Tuning a minibinder against a DUF4376 protein

The target was a DUF4376 domain-containing protein from Bacteroidota, possibly just one domain of it, and the starting design was an 88-residue minibinder.

Target: MASKTKRNAYLPLSWDDDYCQIEIVPAENRESIEKRIIEVKILSDQSREGRGFTEIFEVDQMSITTFSKEILTEPLSQLLTNYKFEKAKSINYVGYKIANCETTSTKAFGFSNFTIFFDTEEEFVEHIWLSINSTASRTEISREQFKLIKDALYSLGEEYEMVLADWNSLQLIDLSNRNQIDKYLNGYWK

Starting design: RERRRFLIILFRFYLESDGDFPIYRVFRIPYNRDDRDSRKEFLQIIARAFMRFFEEDLSDILSDDERDEFLSQFADFIDAIMERLGLE

Co-folded model of the target and the binder:
């Protein structure tokens, strides 16, 4: 009799810099995000000194915050669970501690290679961000997981009118557009 | 709620072996100019983020000379940020 014992609990990693690297934000911010992406690319292209380059921008937070959309925490959690995302009991804050989600304002839902995090303030969602394992090609994402992730992102876009800003690759993804979602994720998991 | 500010930090480094394809890393990190503790926390975050990037993505592909240039660039960058943030 073979039984599958799940001894490895889902324990997503949270790095210090992940918080604002890949985020899901209200679609009203589209134009300002597009403008910023272009500005960063232009500055990068203009600045050439030897082998290395580092530049610093200051930007304001987006004028339309996720908190202002009054997204309820429990419906968002249910949406993710409907797409078979596993709810994390704890988060590994790399270099600091492992913290129980029941004692923090941060929730995490996902698979081993794709986690959606969100912060809460009272019953409302404050900020939504992602962690995507860019080396997943060696780990292999099942077709079913890939479809569930695409459908979850599409549902976030449709239900809450959201876009995805990826500051690692300087892309803005319209989450109401399945082709853009598909192309984006294939870029990570080819 | 008060509006938060962010620093976007673009890092770019050209390899000798592949001069047409620079390595990019962009960090977008929360920051409050008026709060010295927030400015110090920002430095800690960026230092850890750079070391993660170096250790996980770069160390296997950099020559010894490229490693020295990367670390020199990083040191210069930290000095520039400390000056800009008033943390000298």
């Amino acid at each position: 009799m073979a039984s599958k014992t799940k001894r490895n609990a889902y324990l997503p990693l949270s790095w210090d810099d992940d918080y604002c690297q890949i985020e899901i934000v209200p679609a009203e911010n589209r134009e300002s995000i597009e403008k910023r992406i272009i500005e960063v690319k232009i500055l990068s292209d203009q600045s050439r000194e030897g082998r290395g380059f580092t530049e610093i921008f200051e930007v304001d937070q987006m004028s339309i915050t996720t908190f202002s959309k009054e997204i309820l925490t429990e419906p968002l959690s249910q949406l993710l669970t409907n797409y078979k995302f596993e709810k994390a009991k704890s988060i590994n804050y790399v270099g600091y501690k492992i913290a129980n989600c029941e004692t923090t304002s941060t929730k995490a839902f996902g698979f081993s290679n794709f986690t959606i995090f969100f912060d809460t303030e009272e019953e409302f969602v404050e900020h939504i961000w992602l962690s995507i394992n860019s080396t997943a090609s060696r780990t292999e994402i099942s077709r079913e997981q890939f479809k569930l992730i695409k459908d979850a992102l599409y549902s976030l876009g449709e239900e809450y009118e959201m876009v995805l800003a990826d500051w690692n690759s300087l892309q803005l993804i319209d989450l109401s557009n399945r082709n853009q979602i598909d192309k984006y994720l294939n870029g990570y998991w080819k | 709620r008060e509006r938060r500010r962010f620093l976007i930090i673009l890092f770019r480094f050209y390899l000798e072996s592949d001069g047409d394809f620079p390595i990019y890393r962009v960090f977008r990190i929360p920051y409050n100019r008026d709060d010295r503790d927030s400015r110090k926390e920002f430095l800690q975050i960026i230092a850890r983020a750079f070391m993660r990037f170096f250790e996980e993505d770069l160390s296997d592909i950099l020559s010894d000379d490229e490693r020295d240039e990367f670390l020199s660039q990083f040191a210069d960058f930290i000095d520039a940020i400390m000056e800009r943030l008033g943390l000298e």

All structures here were computed, and every verdict on binding is a prediction from a modeled interface, not a measurement.

The binder laid its first strand alongside the target's Phe53–Val59 strand, pairing backbone to backbone. Its second strand touched the target's Cys20 and Trp167. Its first helix faced the target's acidic Asp16–Asp18 stretch, while its second ran past target residues Arg51 to Ile56. All substitutions below were in the binder, and each mutant was built on and compared with the best design so far.

1. With R5Y and I9Y, predicted affinity was about unchanged. On the first strand, Arg5 had formed salt bridges with the target's Glu58 and Asp60, whereas tyrosine simply rested against Asp60. Tyr9 packed on the target's Thr54 and Ile56, which isoleucine had only grazed. The new packing may have offset the lost charge pairs, or neither mattered much.

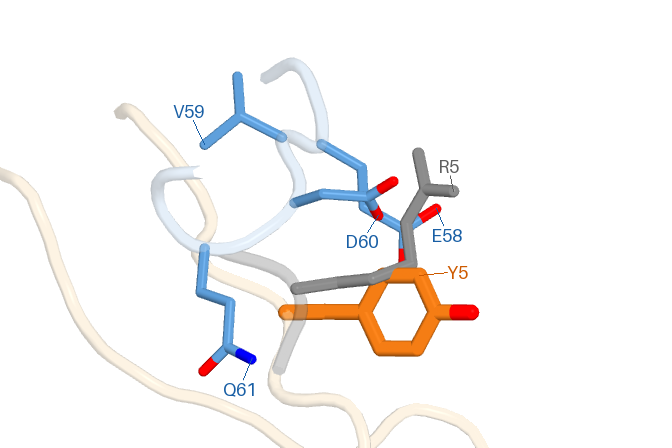
R5Y beside target Glu58, Val59, Asp60 and Gln61, with the old side chain gray, the new one orange and target residues blue. These views use one predicted model apiece and draw its polar contacts as dashes; the text goes by what most predictions agree on, which may be fewer bonds.

2. R52E with E66R was predicted to diminish binding, and the mutant could not be placed reliably. Arg52, in the first helix, had paired with the target's Asp17 and Asp18 and leaned on Trp15. Glu66, in the second, had paired with the target's Arg51. Both reversals would bring like charges together, so either could have been responsible.

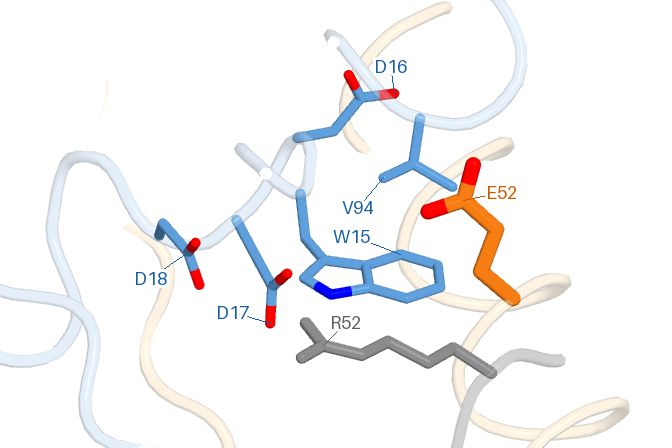
R52E with target Trp15, Asp16, Asp17 and Asp18.

3. R5V and R12G were predicted to be tolerated, without a gain. Val5 gave up the arginine's salt bridges. Further along the strand, Gly12 kept the backbone hydrogen bond to the target's Phe53 but lost side-chain packing and a hydrogen bond to Ser44. It also removed a positive charge from beside the target's Arg48, and the binder's Tyr14 and Pro22 settled against Phe53. Gains and losses perhaps canceled.

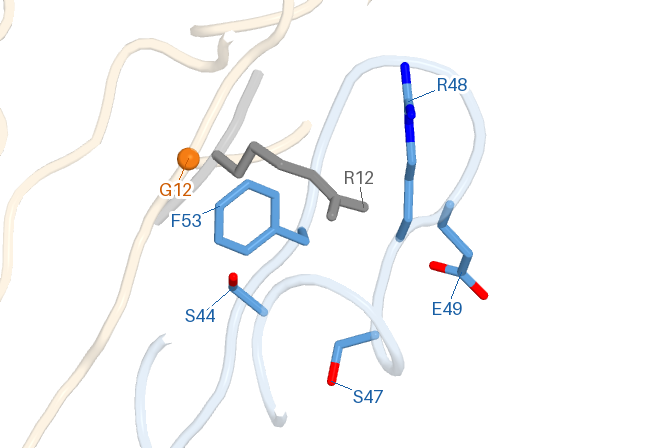
R12G with target Ser44, Arg48 and Phe53.

4. R5I alone left predicted affinity essentially level. Isoleucine packed against the target's Glu58 in place of the salt bridges, while the binder's Arg25 picked up contacts with the target's Asp17 and Asn168. Position 5 apparently did not need a charge.

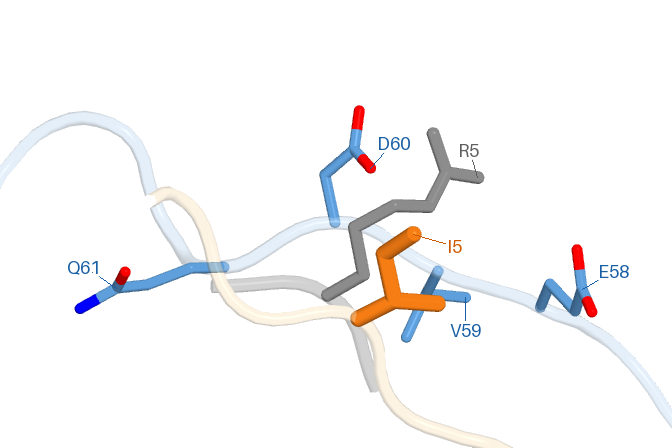
R5I with target Glu58, Val59 and Asp60.

5. Predicted affinity fell sharply with R5N and I9Y, and no dependable binding arrangement emerged. Tyr9 had been accepted alongside Tyr5, so suspicion fell on Asn5 or the combination. Losing Arg5's salt bridges had been harmless before. Asparagine, however, suits strands less well than tyrosine, valine or isoleucine, and might have unsettled the pairing.

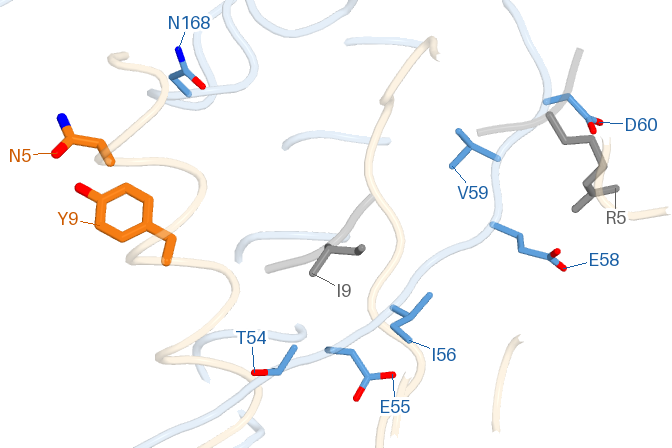
R5N and I9Y laid onto the earlier design's pose, with target Thr54, Ile56, Glu58 and Asp60.

6. R28K was predicted to boost binding, and this mutant became the best design so far. Like arginine, the second-strand lysine packed on the target's Cys20 and Trp167, formed a salt bridge with Glu23 and kept a backbone hydrogen bond to Gln21. These unchanged contacts did not explain the gain.

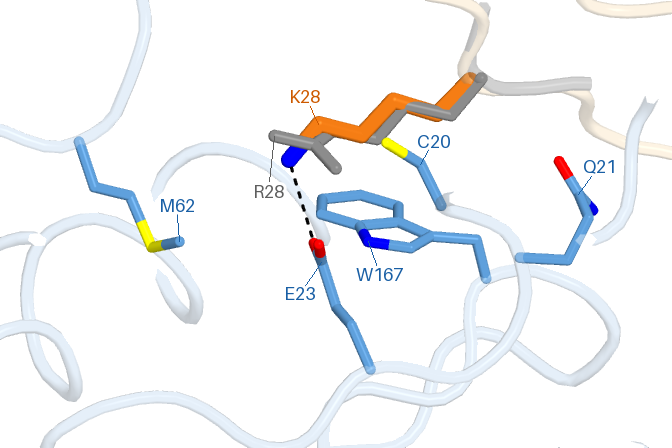
R28K with target Cys20, Gln21, Glu23 and Trp167.

7. The mutant carrying R33Y and R52V was predicted to bind far more weakly, and its position on the target was uncertain. Arg33, in a loop, had paired with the target's Glu58, and Arg52 with Asp17 and Asp18. Neither replacement could supply that charge. This fitted a need for a basic residue at 52, though the substitutions were not tested separately.

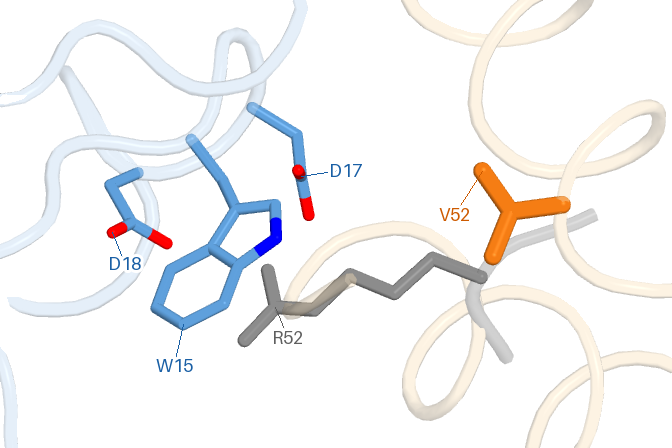
R52V laid onto the earlier design's pose, with target Trp15, Asp17 and Asp18.

8. With L10K and F11W, predicted affinity rose, and both joined Lys28 in the best design so far. Leu10, midway along the first strand, had packed on the target's Leu43 and Ser44. Lysine kept the backbone pairing with Glu55, added a salt bridge to it, and hydrogen-bonded to the backbone of Val40 and Ile42. An acid and nearby carbonyl oxygens make a good home for an amino group. Trp11 only brushed the target's Phe53, where phenylalanine had packed. Lysine therefore looked the likelier contributor, although no mutant isolated it.

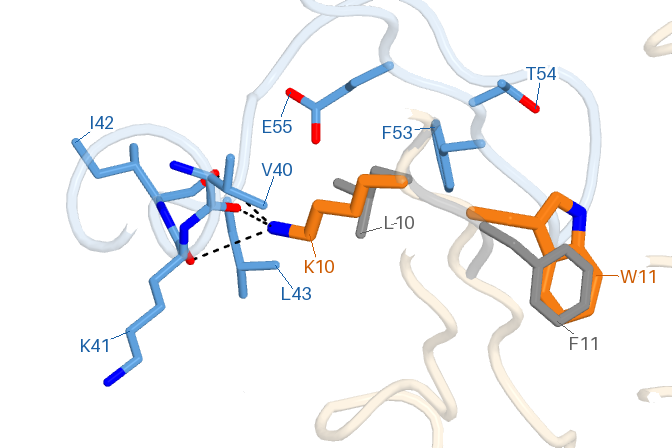
L10K and F11W with target Val40, Ile42, Leu43, Phe53, Thr54 and Glu55.

9. I8K with E16Q was predicted to be severely damaging. Ile8 had nestled among the target's Arg36, Phe57, Val59 and Trp167. Lysine kept much of that packing but brought a positive charge into greasy surroundings, close to Arg36. In the loop after the strand, Gln16 lost glutamate's salt bridge to the target's Arg51. The binder's Lys10 also lost its salt bridge, and any of these changes could have contributed.

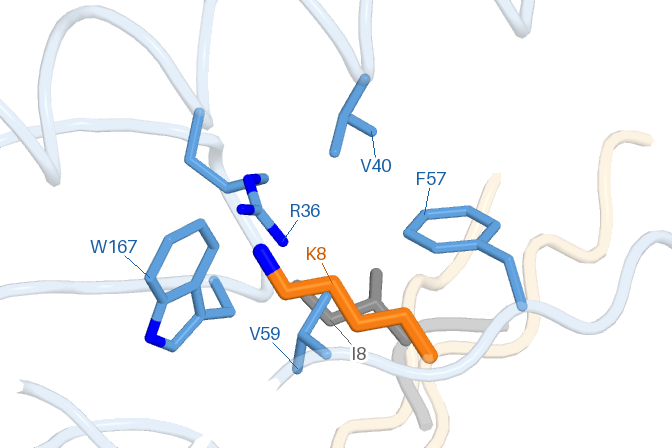
I8K with target Arg36, Phe57, Val59 and Trp167.

10. Predicted affinity decreased with Y14H and A49V. Tyr14, just past the first strand, had packed on the target's Arg51 and Phe53. The smaller histidine stayed on Arg51 but lost Phe53 and some hydrogen bonding. In the first helix, Val49 touched the target's Asp17 as alanine had, although the binder's Ile45 lost contact with that aspartate. The lost aromatic packing was one plausible cause.

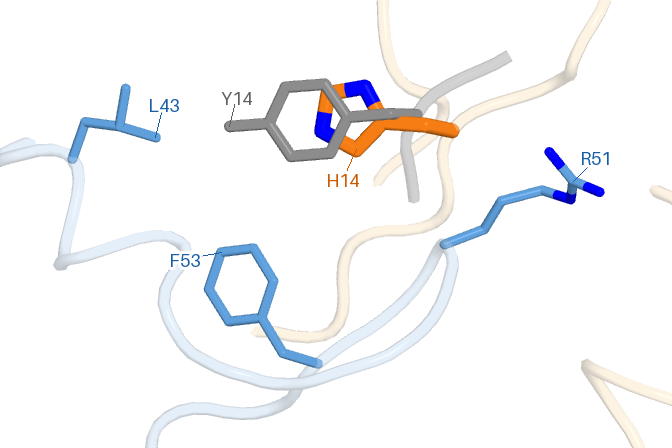
Y14H with target Leu43, Arg51 and Phe53.

11. R52K alone was predicted to be tolerated but no better, and was not kept. Lysine preserved the salt bridge to the target's Asp17 while giving up the packing on Trp15. This suggested that charge mattered more here than arginine's particular shape.

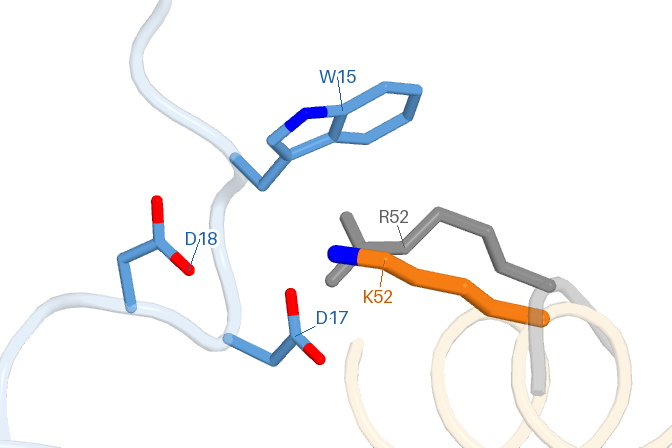
R52K with target Trp15, Asp17 and Asp18.

12. Combining R12G and R52K gave a mutant predicted to bind more tightly, and it became the best design so far. Gly12 shed arginine's packing on the target's Leu43 and Phe53 but kept the backbone pairing. The binder's Lys10 now reached Phe53, and its Pro22 reached Leu43. Lys52 paired with both Asp17 and Asp18 of the target. Since R52K alone had been neutral, the gain seemed to require glycine, perhaps because it made room for its neighbors. Glycine had brought no gain in mutant 3, so context probably mattered.

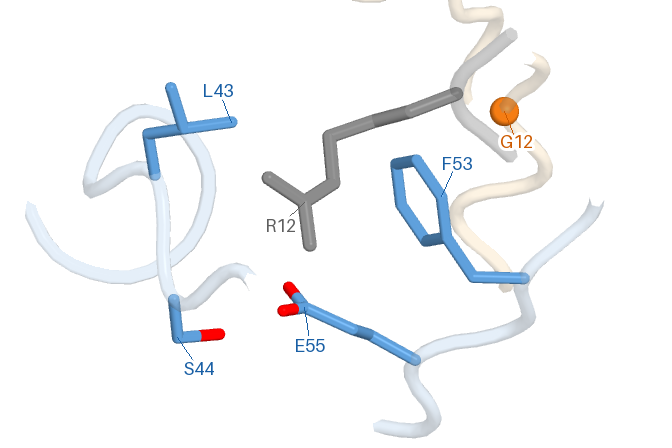
R12G with target Leu43, Ser44, Phe53 and Glu55.

13. P22E and I45R were predicted to diminish binding greatly. The loop residue Pro22 had sat on the target's Leu43 and Phe53, and glutamate kept only Phe53. In the first helix, Arg45 hydrogen-bonded to the backbone of the target's Asp16 but lost isoleucine's contact with Asp17 and formed no salt bridge. Lys10's bridge to the target's Glu55 also broke. Replacing a rigid proline with a charge beside a hydrophobic patch may have been costly.

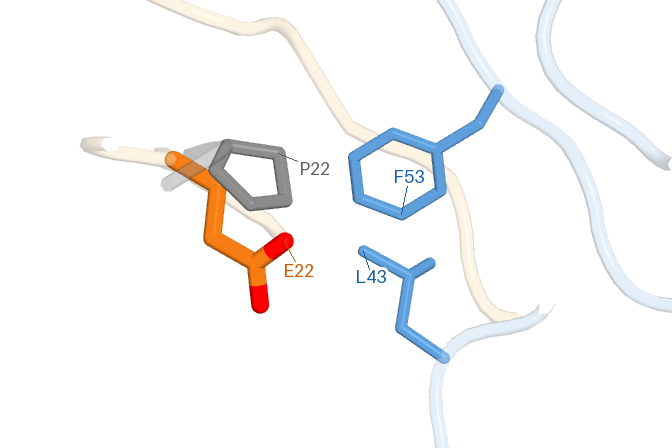
P22E with target Leu43 and Phe53.

14. With F6R and Y24N, predicted affinity fell steeply. Phe6, early in the first strand, had packed on the target's Cys20 and Gln61. Arginine traded that for a salt bridge with Glu23. On the second strand, Asn24 lost tyrosine's contact with the target's Leu170, and Lys10 lost its hydrogen bonds to the target's Val40 and Ile42. The new charge pair apparently could not make up for these losses.

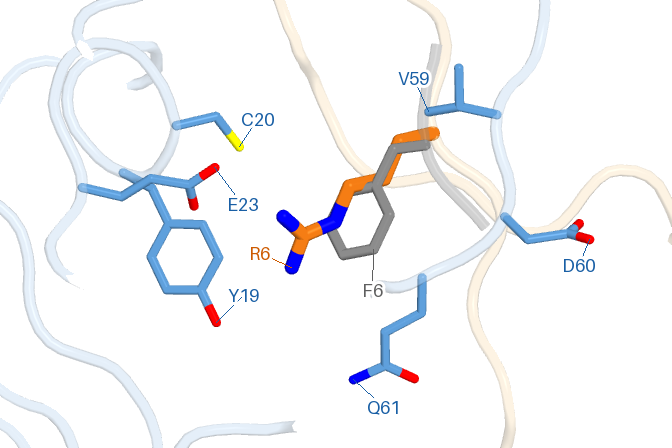
F6R with target Cys20, Glu23, Val59 and Gln61.

15. F6R with Y14P was predicted to bind much more weakly. Arg6 this time lay against the target's Cys20 and Val59. Pro14 lost tyrosine's packing on the target's Arg51 and Phe53 and its hydrogen bonds to Arg51, consistent with proline having no backbone NH to donate. Lys10 again let go of the target's Val40 and Ile42. That recurrence cast suspicion on Arg6, though it was never tried alone.

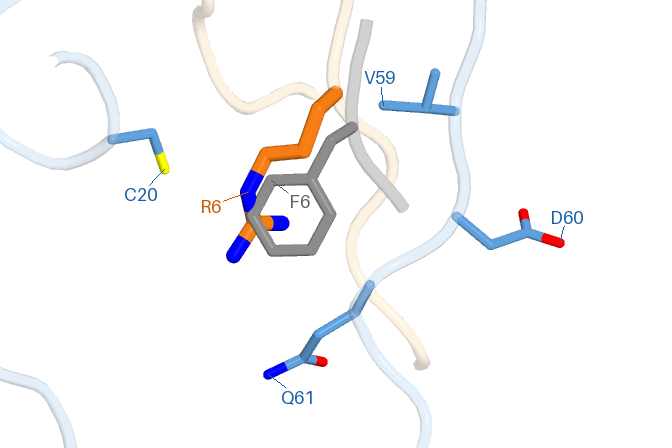
F6R with target Cys20, Val59, Asp60 and Gln61.

The best design overall was mutant 12, carrying L10K, F11W, R12G, R28K and R52K. It was predicted to bind far more tightly than the starting design, with a confidently modeled interface in which Trp11 now packed on and hydrogen-bonded to the target's Thr54.

Final design: RERRRFLIIKWGFYLESDGDFPIYRVFKIPYNRDDRDSRKEFLQIIARAFMKFFEEDLSDILSDDERDEFLSQFADFIDAIMERLGLE

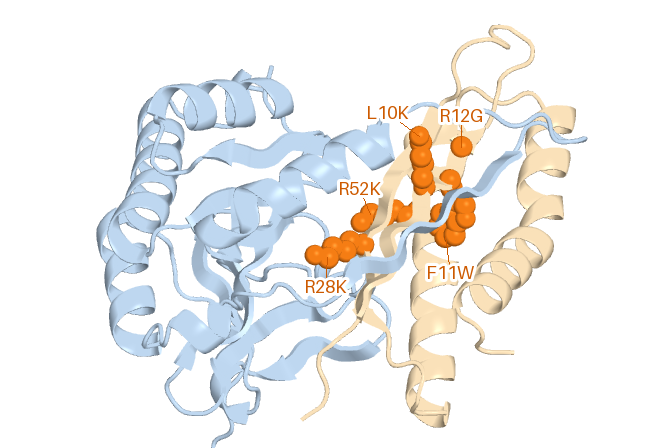
The final complex, with the target pale blue, the binder pale orange and side chains that differ from the start as orange spheres.

For this target, the predictions favored a binder strand paired along the target's Phe53–Val59 edge, with hydrophobic side chains at binder positions 6 and 8. The best design had lysine at 10, reaching the target's Glu55 and nearby backbone, followed by tryptophan at 11 and glycine at 12. Tyrosine at 14 and proline at 22 covered the target's Phe53. Around this core, the predictions favored lysine at 28 by the target's Glu23, a positive charge at 52 facing Asp17 and Asp18, and acidic residues near Arg51. Position 5 accepted several strand-friendly side chains.

The changes to avoid, all inferred from paired substitutions, were charges at binder positions 6, 8 or 22, asparagine at 5, histidine or proline at 14, and loss of the positive charge at 52.